# Binder mutations at the surface of proteasome subunit beta

The target was proteasome subunit beta from Eumetazoa, possibly a single domain of it.

Target sequence: MECLIGIQGPDFVLVASDSGSGRSIIRMKDGYELTPHAAANFTRRNLADALRSSSAYQVNLLLAGYDDTEGPELYYMDWLASLQKIPFAAHGYGSFFSLSILDRYYKPGLSREEATELLKKCIEEVQRRFLVRLPDFFVRIVDKDGVHDVSIPSKS

Starting minibinder sequence: NFIVAVSNYGSEDDSEKAELILQIVEYFILVAGYGPDNKEAKKILKKARKRAKKLGMEDFLDKAVNQ

Modelled complex:
Amino acid sequence: MECLIGIQGPDFVLVASDSGSGRSIIRMKDGYELTPHAAANFTRRNLADALRSSSAYQVNLLLAGYDDTEGPELYYMDWLASLQKIPFAAHGYGSFFSLSILDRYYKPGLSREEATELLKKCIEEVQRRFLVRLPDFFVRIVDKDGVHDVSIPSKS
Amino acid sequence: NFIVAVSNYGSEDDSEKAELILQIVEYFILVAGYGPDNKEAKKILKKARKRAKKLGMEDFLDKAVNQ
């Protein structure tokens, strides 16, 4: 079972995924001009054609980046190729509980520490509701300086 | 710089399919940013084609990249 969580802050986007989810960091060289909006829309345009052609593969995707003008952006694309820019997202195992926590506690302007705590609340709620222990999450932040790994303490 | 994460609704081989989608998305982003002749974009496409062949998904890849 795969789990994705994305949280947009005022100057960053936090993306968390468990070991069962696919993830990639795409590092662009200096001097390129590609915004998160353009990247998301180009991806949707091209992938939608393949999905419409009777593909058996269904995918949900988070794309996070930092625009020099618009700041941090988080995009969600579902398996129907519907693209949305959103302040937070969750998909996969226990996503209804994660979204419930995000809906309740998310605020614009939350810090990286607050976003990390919010992520921990999501994980704890899923574990409590399903009476399971989830695997560790891989957590990354994209900001104006690039992509950074984040450590999540194993205990709150 | 971008983080891309993919999940799927799934069968037991979903992680291999997720990796193919990530390779395709990386290809799209590199092409959108640098153009279709970019060396890294060609490199990732070659890897994606290898994986698609392994998965029996070459038709999917071809439709996505119009090759």
């Amino acid at each position: 079972m795969e789990c994705l969580i994305g949280i947009q802050g005022p100057d960053f986007v936090l993306v968390a995924s468990d070991s069962g989810s696919g993830r990639s960091i795409i590092r662009m060289k200096d001097g390129y001009e590609l915004t998160p909006h353009a990247a998301a829309n180009f991806t949707r345009r091209n992938l939608a054609d393949a999905l419409r052609s009777s593909s058996a593969y269904q995918v949900n995707l988070l794309l996070a980046g930092y625009d020099d003008t618009e700041g941090p952006e988080l995009y969600y694309m579902d398996w129907l190729a519907s693209l949305q820019k959103i302040p937070f997202a969750a998909h996969g195992y226990g996503s209804f509980f994660s979204l419930s926590i995000l809906d309740r506690y998310y605020k614009p302007g939350l810090s990286r520490e607050e976003a990390t705590e919010l992520l921990k609340k999501c994980i704890e709620e899923v574990q409590r509701r399903f009476l399971v222990r989830l695997p560790d999450f891989f957590v990354r932040i994209v900001d104006k300086d690039g992509v950074h790994d984040v450590s999540i303490p194993s205990k709150s | 710089n971008f983080i891309v994460a993919v999940s799927n609704y799934g069968s037991e081989d979903d992680s291999e399919k997720a990796e193919l989608i990530l390779q395709i998305v990386e290809y799209f982003i590199l092409v959108a940013g640098y153009g279709p002749d970019n060396k890294e974009a060609k490199k990732i496409l070659k890897k994606a084609r290898k994986r698609a062949k392994k998965l029996g998904m070459e038709d999917f890849l071809d439709k996505a990249v119009n090759q």

Every structure and outcome here came from a computational prediction, and none was measured in an experiment.

## The binder's first strand and its neighbouring helix

Trial 1 made F2E, L22F, F28P and K63N, and predicted affinity fell below that of the starting design, the first reference. Binder F2 had rested against target M28, L34, P36 and L63, whereas the glutamate formed a salt bridge with target R27 as the pose and strand pairing shifted. In the binder's first helix, P28 lost the phenylalanine's contacts with target F42, T43 and L47. Proline may also have distorted that helix.

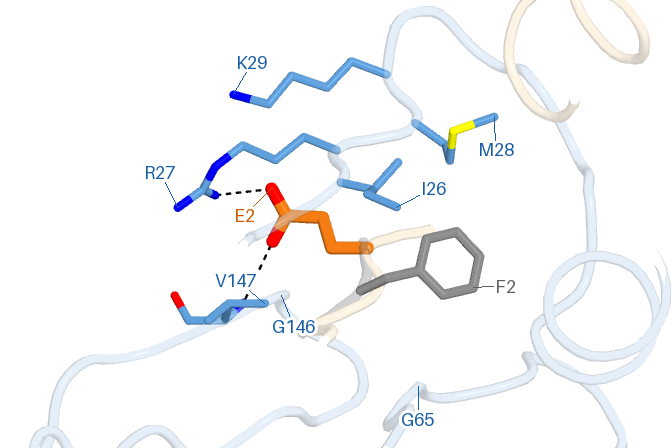
Binder F2E near target I26, R27, M28 and V147, with the old side chain gray, the new one orange and target residues blue. Each close-up shows one of several predicted models, with close polar atoms joined by dashes; the description keeps to bonds found in a majority of the models.

Trial 2, with F2L, F28H, A32D and Y34L, scored below the reference. Binder L2 reached only target P36 and lacked the backbone hydrogen bond to I26, while binder L34 lost the tyrosine's hold on target M28, K29 and Y32. Binder H28 and D32 placed polar groups against target F42, probably a poor match for its nonpolar ring.

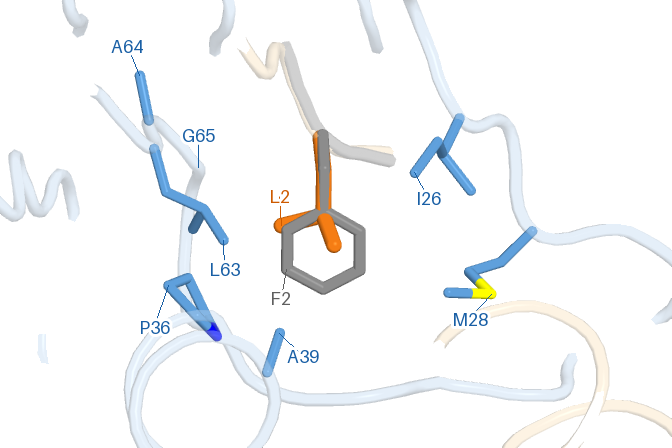
Binder F2L beside target I26, M28, P36 and L63.

In trial 3, Y9I and A32R left predicted binding about the same. Binder I9 still touched target H91 and added a backbone hydrogen bond with Q58, and binder R32 met target L34 and F42 as alanine had. Both sites seemed tolerant, but neither mutation was kept.

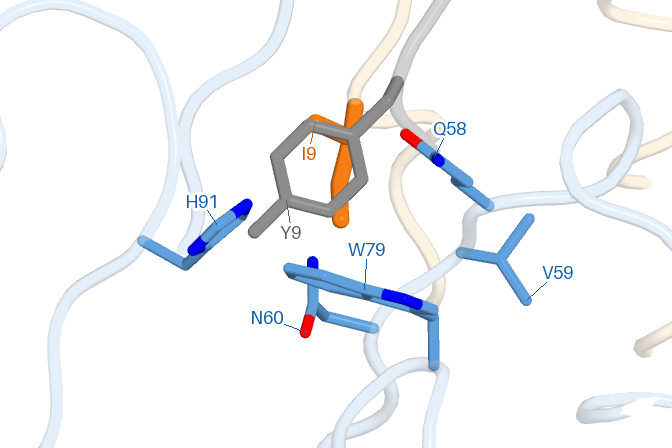
Binder Y9I with target Q58, N60 and H91.

Trial 4 combined S7N, N8V, Y9E and S15Y, and predicted affinity rose. Binder N7 kept its backbone pairing with target N60 and moved its other hydrogen bond from target H91 to N60. Binder E9 paired with the backbone of target Q58, and binder Y15 reached target S21, where serine had made no lasting contact. These gains may have outweighed the hydrogen bonds lost with binder N8 and the approach of binder E9 and D14 to the similarly charged target E2. This design became the reference.

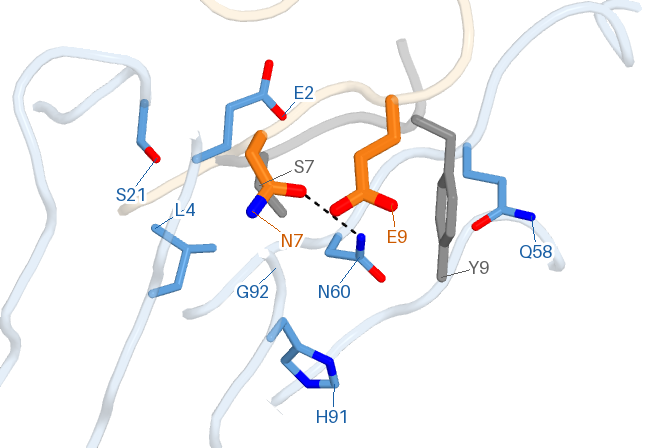
Binder S7N and Y9E among target E2, L4, Q58, N60 and H91.

With N1R, V4P, N7V and L22Y in trial 5, predicted binding was far weaker. Binder V4 had paired with the backbone of target S24 and lain against L61 and L63; proline instead touched target Y32 in a shifted pose. Proline lacks the amide hydrogen that a strand donates, making it a plausible cause. However, binder R1 and V7 also lost the hydrogen bonds their predecessors had made.

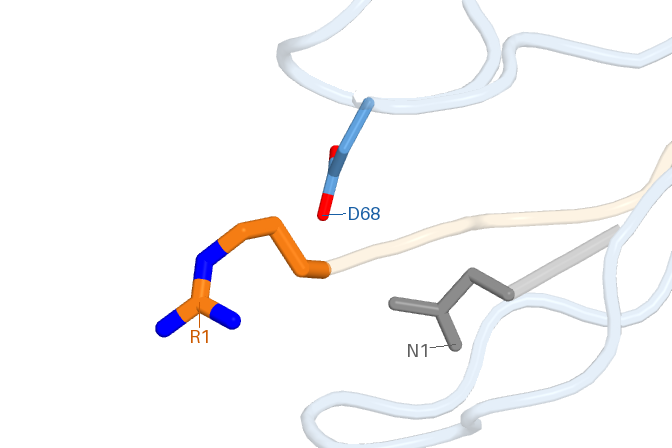
Binder N1R near target D68, with the old binder laid onto the new pose.

The mutations of trial 6, V6L and Y34W, were predicted to diminish binding greatly. Binder L6 kept the same partners, target G22 and L61. Binder W34 still lay against target M28 and Y32 but lost the hydrogen bond to the K29 backbone. Crowding by either larger side chain was possible, though the modest contact changes did not fully explain so large a drop.

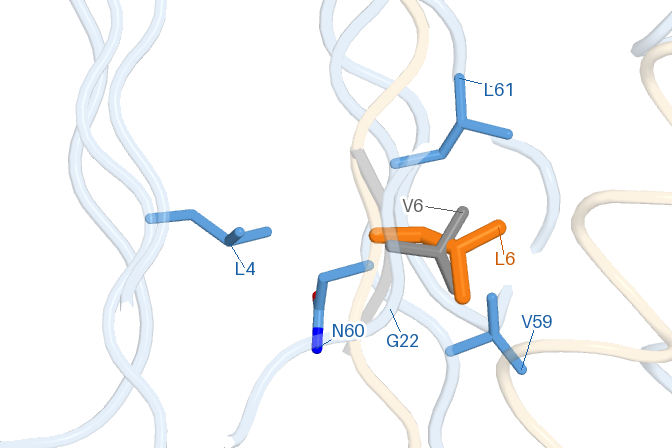
Binder V6L beside target G22, V59 and L61.

Trial 7 introduced N7L, E19H, Y34E and K63Y, leaving a design far less likely to bind, by the model. It could not be placed reliably on the target, so its new contacts were unknown. Leucine could not supply the polar side chain that binder N7 had offered target N60, and glutamate lacked the ring that binder Y34 had laid against target M28 and Y32. Either loss may have mattered.

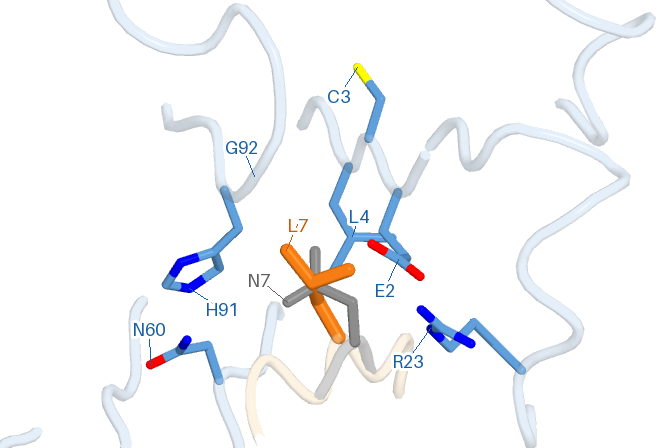
Binder N7L with target E2, L4 and N60.

Predicted affinity fell steeply in trial 8, after F2E, E9G, E26F and I29V.

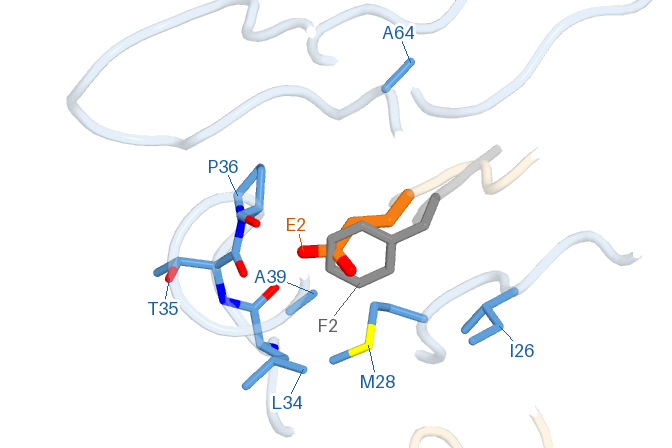
Binder F2E with target I26, M28, L34 and A39.

## The strand and the contacts along the target's helix

Trial 9 made F2I, D14M, F28I and G33A, and predicted binding was stronger. Binder I2 kept the backbone pairing with target I26 and touched L63, giving up the phenylalanine's broader contacts. Binder I28 stayed against target F42, N46 and L47, so neither aromatic ring was essential. D14M removed a negative charge near target E2, plausibly easing repulsion, and the backbone of binder A33 gained a hydrogen bond to target Y32. No mutation could be credited alone, and all entered the new reference.

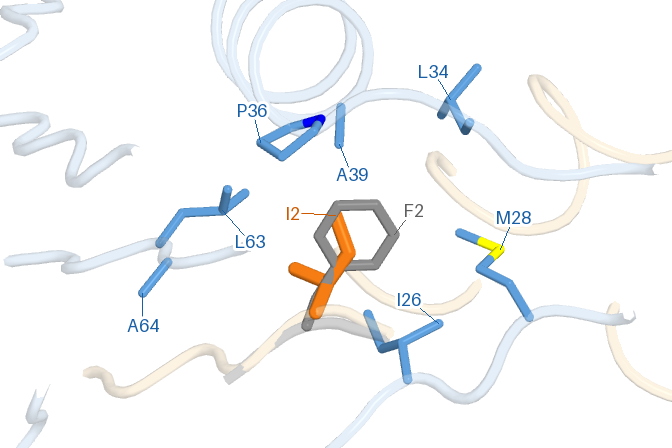
Binder F2I beside target I26, M28, P36 and L63.

In trial 10, V6A and Q67N made little difference to predicted affinity, and the reference stood. Binder A6 lost contact with target L61 but retained its backbone bond to G22. Binder N67 stayed against target N46 and added hydrogen bonds to the backbone of R45 and N46. Either both changes were minor or they offset each other.

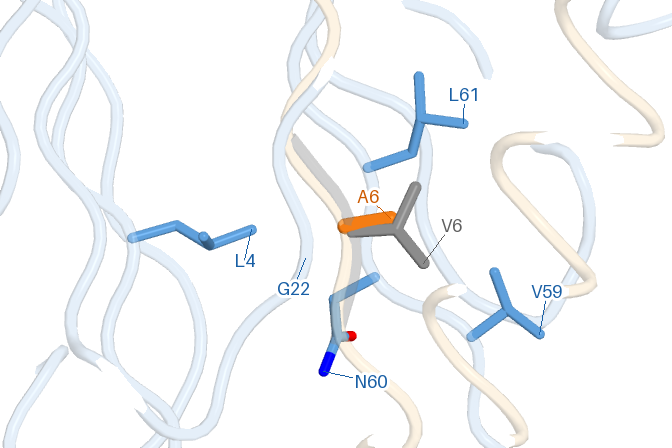
Binder V6A near target G22 and L61.

Trial 11, carrying M14V, I24M, I29V and F60H, scored far below the reference. The shorter binder V29 no longer reached target I26 and A39. Binder H60 formed a hydrogen bond to target Y57 but left A50 and L51, which phenylalanine had covered, and binder V6 lost its pairing with target G22. New contacts from binder V14 to target Q58 and from binder M24 to target F42 and N46 apparently could not compensate.

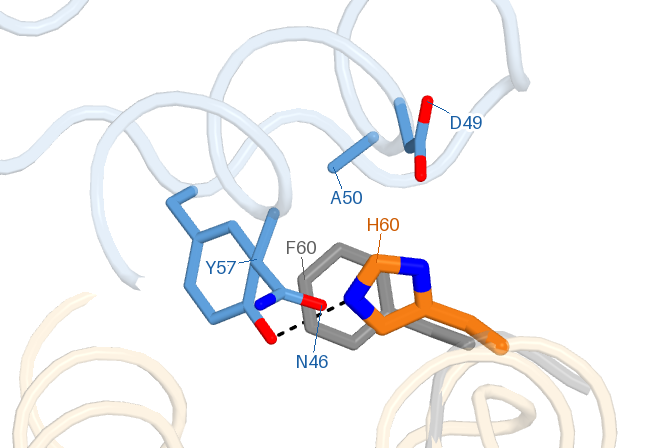
Binder F60H near target N46, A50 and Y57, with the old binder laid onto the new pose.

V4K, V8I, K17R and I29T, in trial 12, made predicted binding much weaker. No trustworthy arrangement of the complex emerged. In the reference, binder V4 had faced target L61 and L63, and binder I29 had faced target I26 and A39. Burying a charge or a hydroxyl among such nonpolar groups is usually costly, which offered a likely explanation.

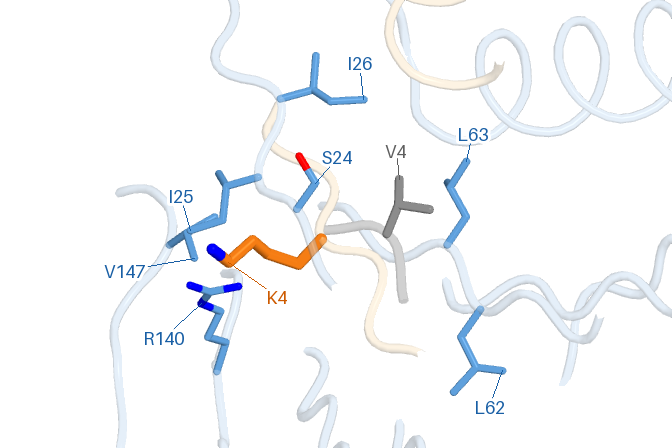
Binder V4K near target S24, I26 and L63, with the variant laid onto the earlier design's pose.

Trial 13 brought N1G, I3V, I21V and E26S, and predicted affinity held roughly level. Binder V3 preserved the backbone bond to target A64 and contact with V15 and V147, though it no longer reached R140 or V142. Binder V21 and S26 still touched target V59 and I26, respectively, while binder G1 lost the hydrogen bond to target M28. Smaller residues seemed acceptable here, but were not carried forward.

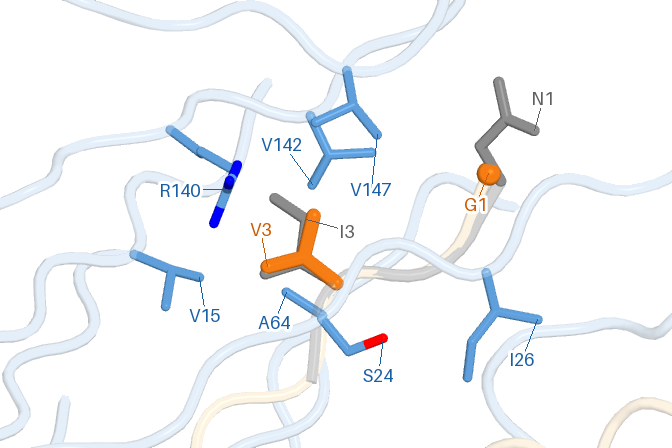
Binder I3V and N1G among target V15, A64, V142 and V147.

Trial 14 paired L22V with I24W and was less likely to bind, by the model. Binder V22 remained against target G22 and R23. Binder I24 had only grazed target L47, whereas tryptophan lay against N46, L47 and A50. Meanwhile, F60, K63 and A64 in the binder's third helix lost contacts with target Y57, A50 and N46, respectively. The bulky ring may have gained its place at that helix's expense.

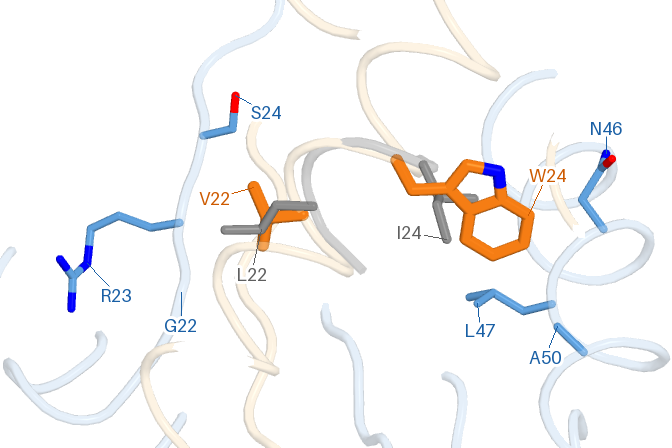
Binder L22V and I24W with target G22, R23, N46, L47 and A50.

## The ends of the strand and the rim of the interface

After V8D and L30M in trial 15, predicted affinity fell. Binder V8 had made little contact, and aspartate added a hydrogen bond to the backbone of target Q58, but binder N7 and E9 lost hydrogen bonds to target N60. Binder M30, like leucine, only brushed target I26. Aspartate, a poor strand former, may have unsettled its polar neighbours.

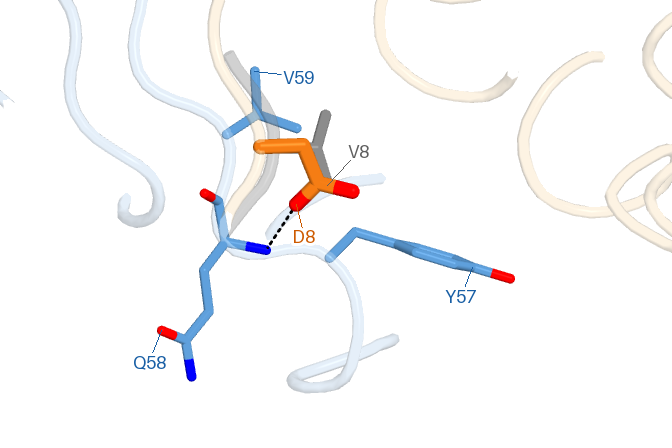
Binder V8D beside target Y57, Q58 and V59.

Trial 16 applied I2Q, N7H, V8H and K63S, which were predicted to diminish binding sharply. The binder moved, with Q2 losing the backbone pairing to target I26 and H7 losing that to target N60. Binder S63 also lacked the lysine's contacts with target A50 and S53. Loosening the strand near both ends probably accounted for much of the decline.

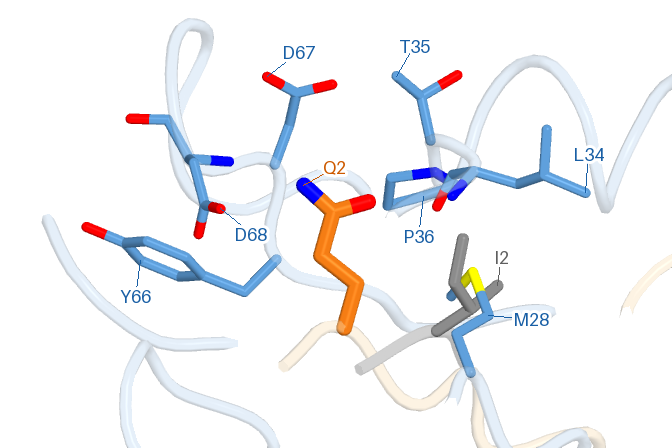
Binder I2Q near target M28, L34, P36 and Y66, with the old binder laid onto the new pose.

In trial 17, E19K and N38D were predicted to boost binding. Binder position 38, in a loop, had made no consistent contact, but aspartate formed a salt bridge with target K29. Binder position 19 had no regular partner before or after. The salt bridge was the more direct explanation, although a longer-range charge effect of E19K could not be excluded. Both mutations joined the reference.

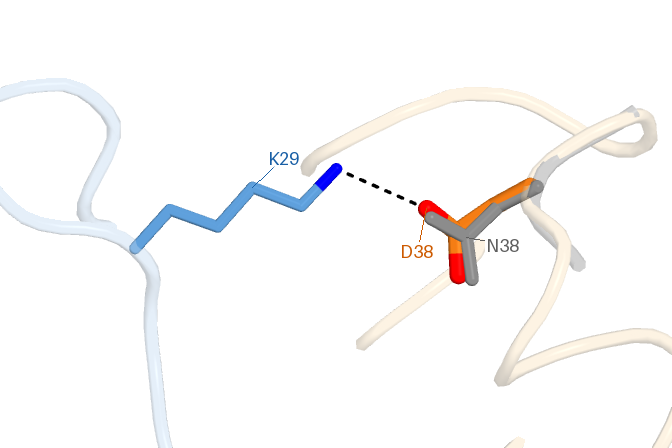
Binder N38D with target K29.

Trial 18 made I24A, E26D, K63L and Q67E, and predicted binding was weaker. Binder L63 kept target A50 but lost S53, binder E67 left target N46, and binder A24 lost a faint contact with target L47. A new hydrogen bond from binder D26 to target S24 apparently did not repay these losses along the target's helix.

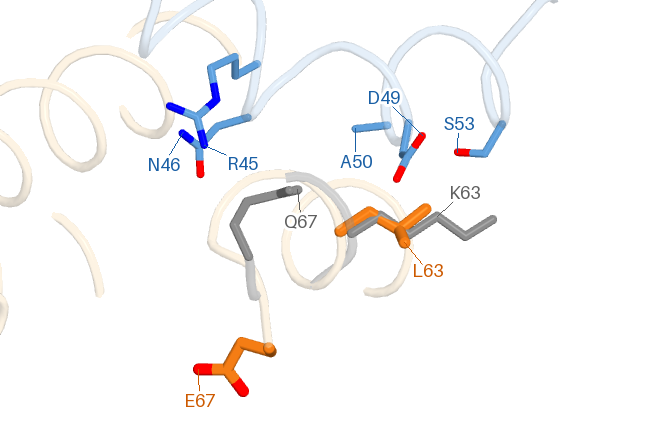
Binder K63L and Q67E near target N46, D49, A50 and S53.

Trial 19, with Y15S, Y34W, D38Y and K63F, scored far below the reference. Binder Y38 could not form the salt bridge to target K29, and binder W34 touched only target M28, losing the hydrogen bonds to the K29 and Y32 backbone. Binder S15 no longer reached target G20 and S21. Since binder F63 retained the lysine's partners, the losses at these target loops were the likelier cause.

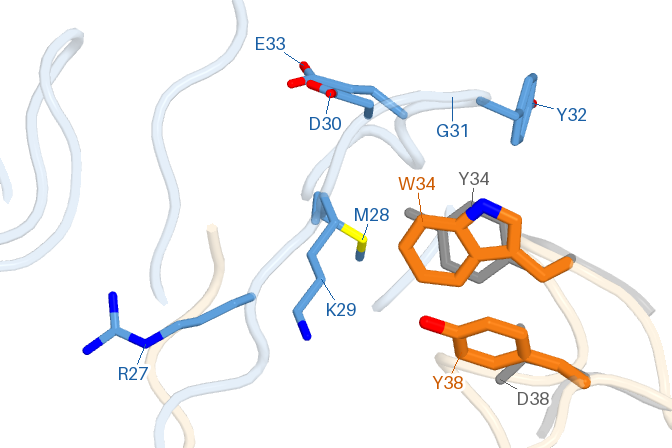
Binder Y34W and D38Y beside target M28, K29 and Y32.

## The whole interface

The best design came from trial 17 and scored far above the start. It carried F2I, S7N, N8V, Y9E, D14M, S15Y, E19K, F28I, G33A and N38D.

Final sequence: NIIVAVNVEGSEDMYEKAKLILQIVEYIILVAAYGPDDKEAKKILKKARKRAKKLGMEDFLDKAVNQ

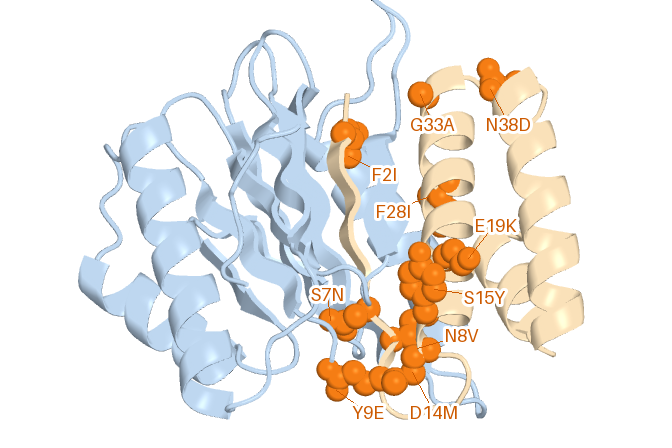
The final complex, with the target pale blue, the binder pale orange and side chains that differ from the start as orange spheres.

The predictions favored a binder whose first strand paired on both sides: positions 2, 4 and 6 with target I26, S24 and G22, and positions 3, 5, 7 and 9 with target A64, L62, N60 and Q58. Compact nonpolar side chains suited binder positions 2 to 6, while binder N7 and E9 suited the polar end near target N60 and H91.

Beyond the strand, they favored hydrophobic binder I28, I29 and F60 against the target's helix, with binder K63 beside target A50 and S53. At the target's loops, they favored binder Y15 against S21, binder Y34 and an acidic position 38 around K29, and an uncharged binder position 14 near target E2.

Changes to avoid, by the model, included proline or lysine at binder position 4, polar residues at 2, proline or histidine at 28, shorter residues at 29, bulk at 24 and replacement of Y34. Each was tried only alongside other mutations, so these preferences remained inferences.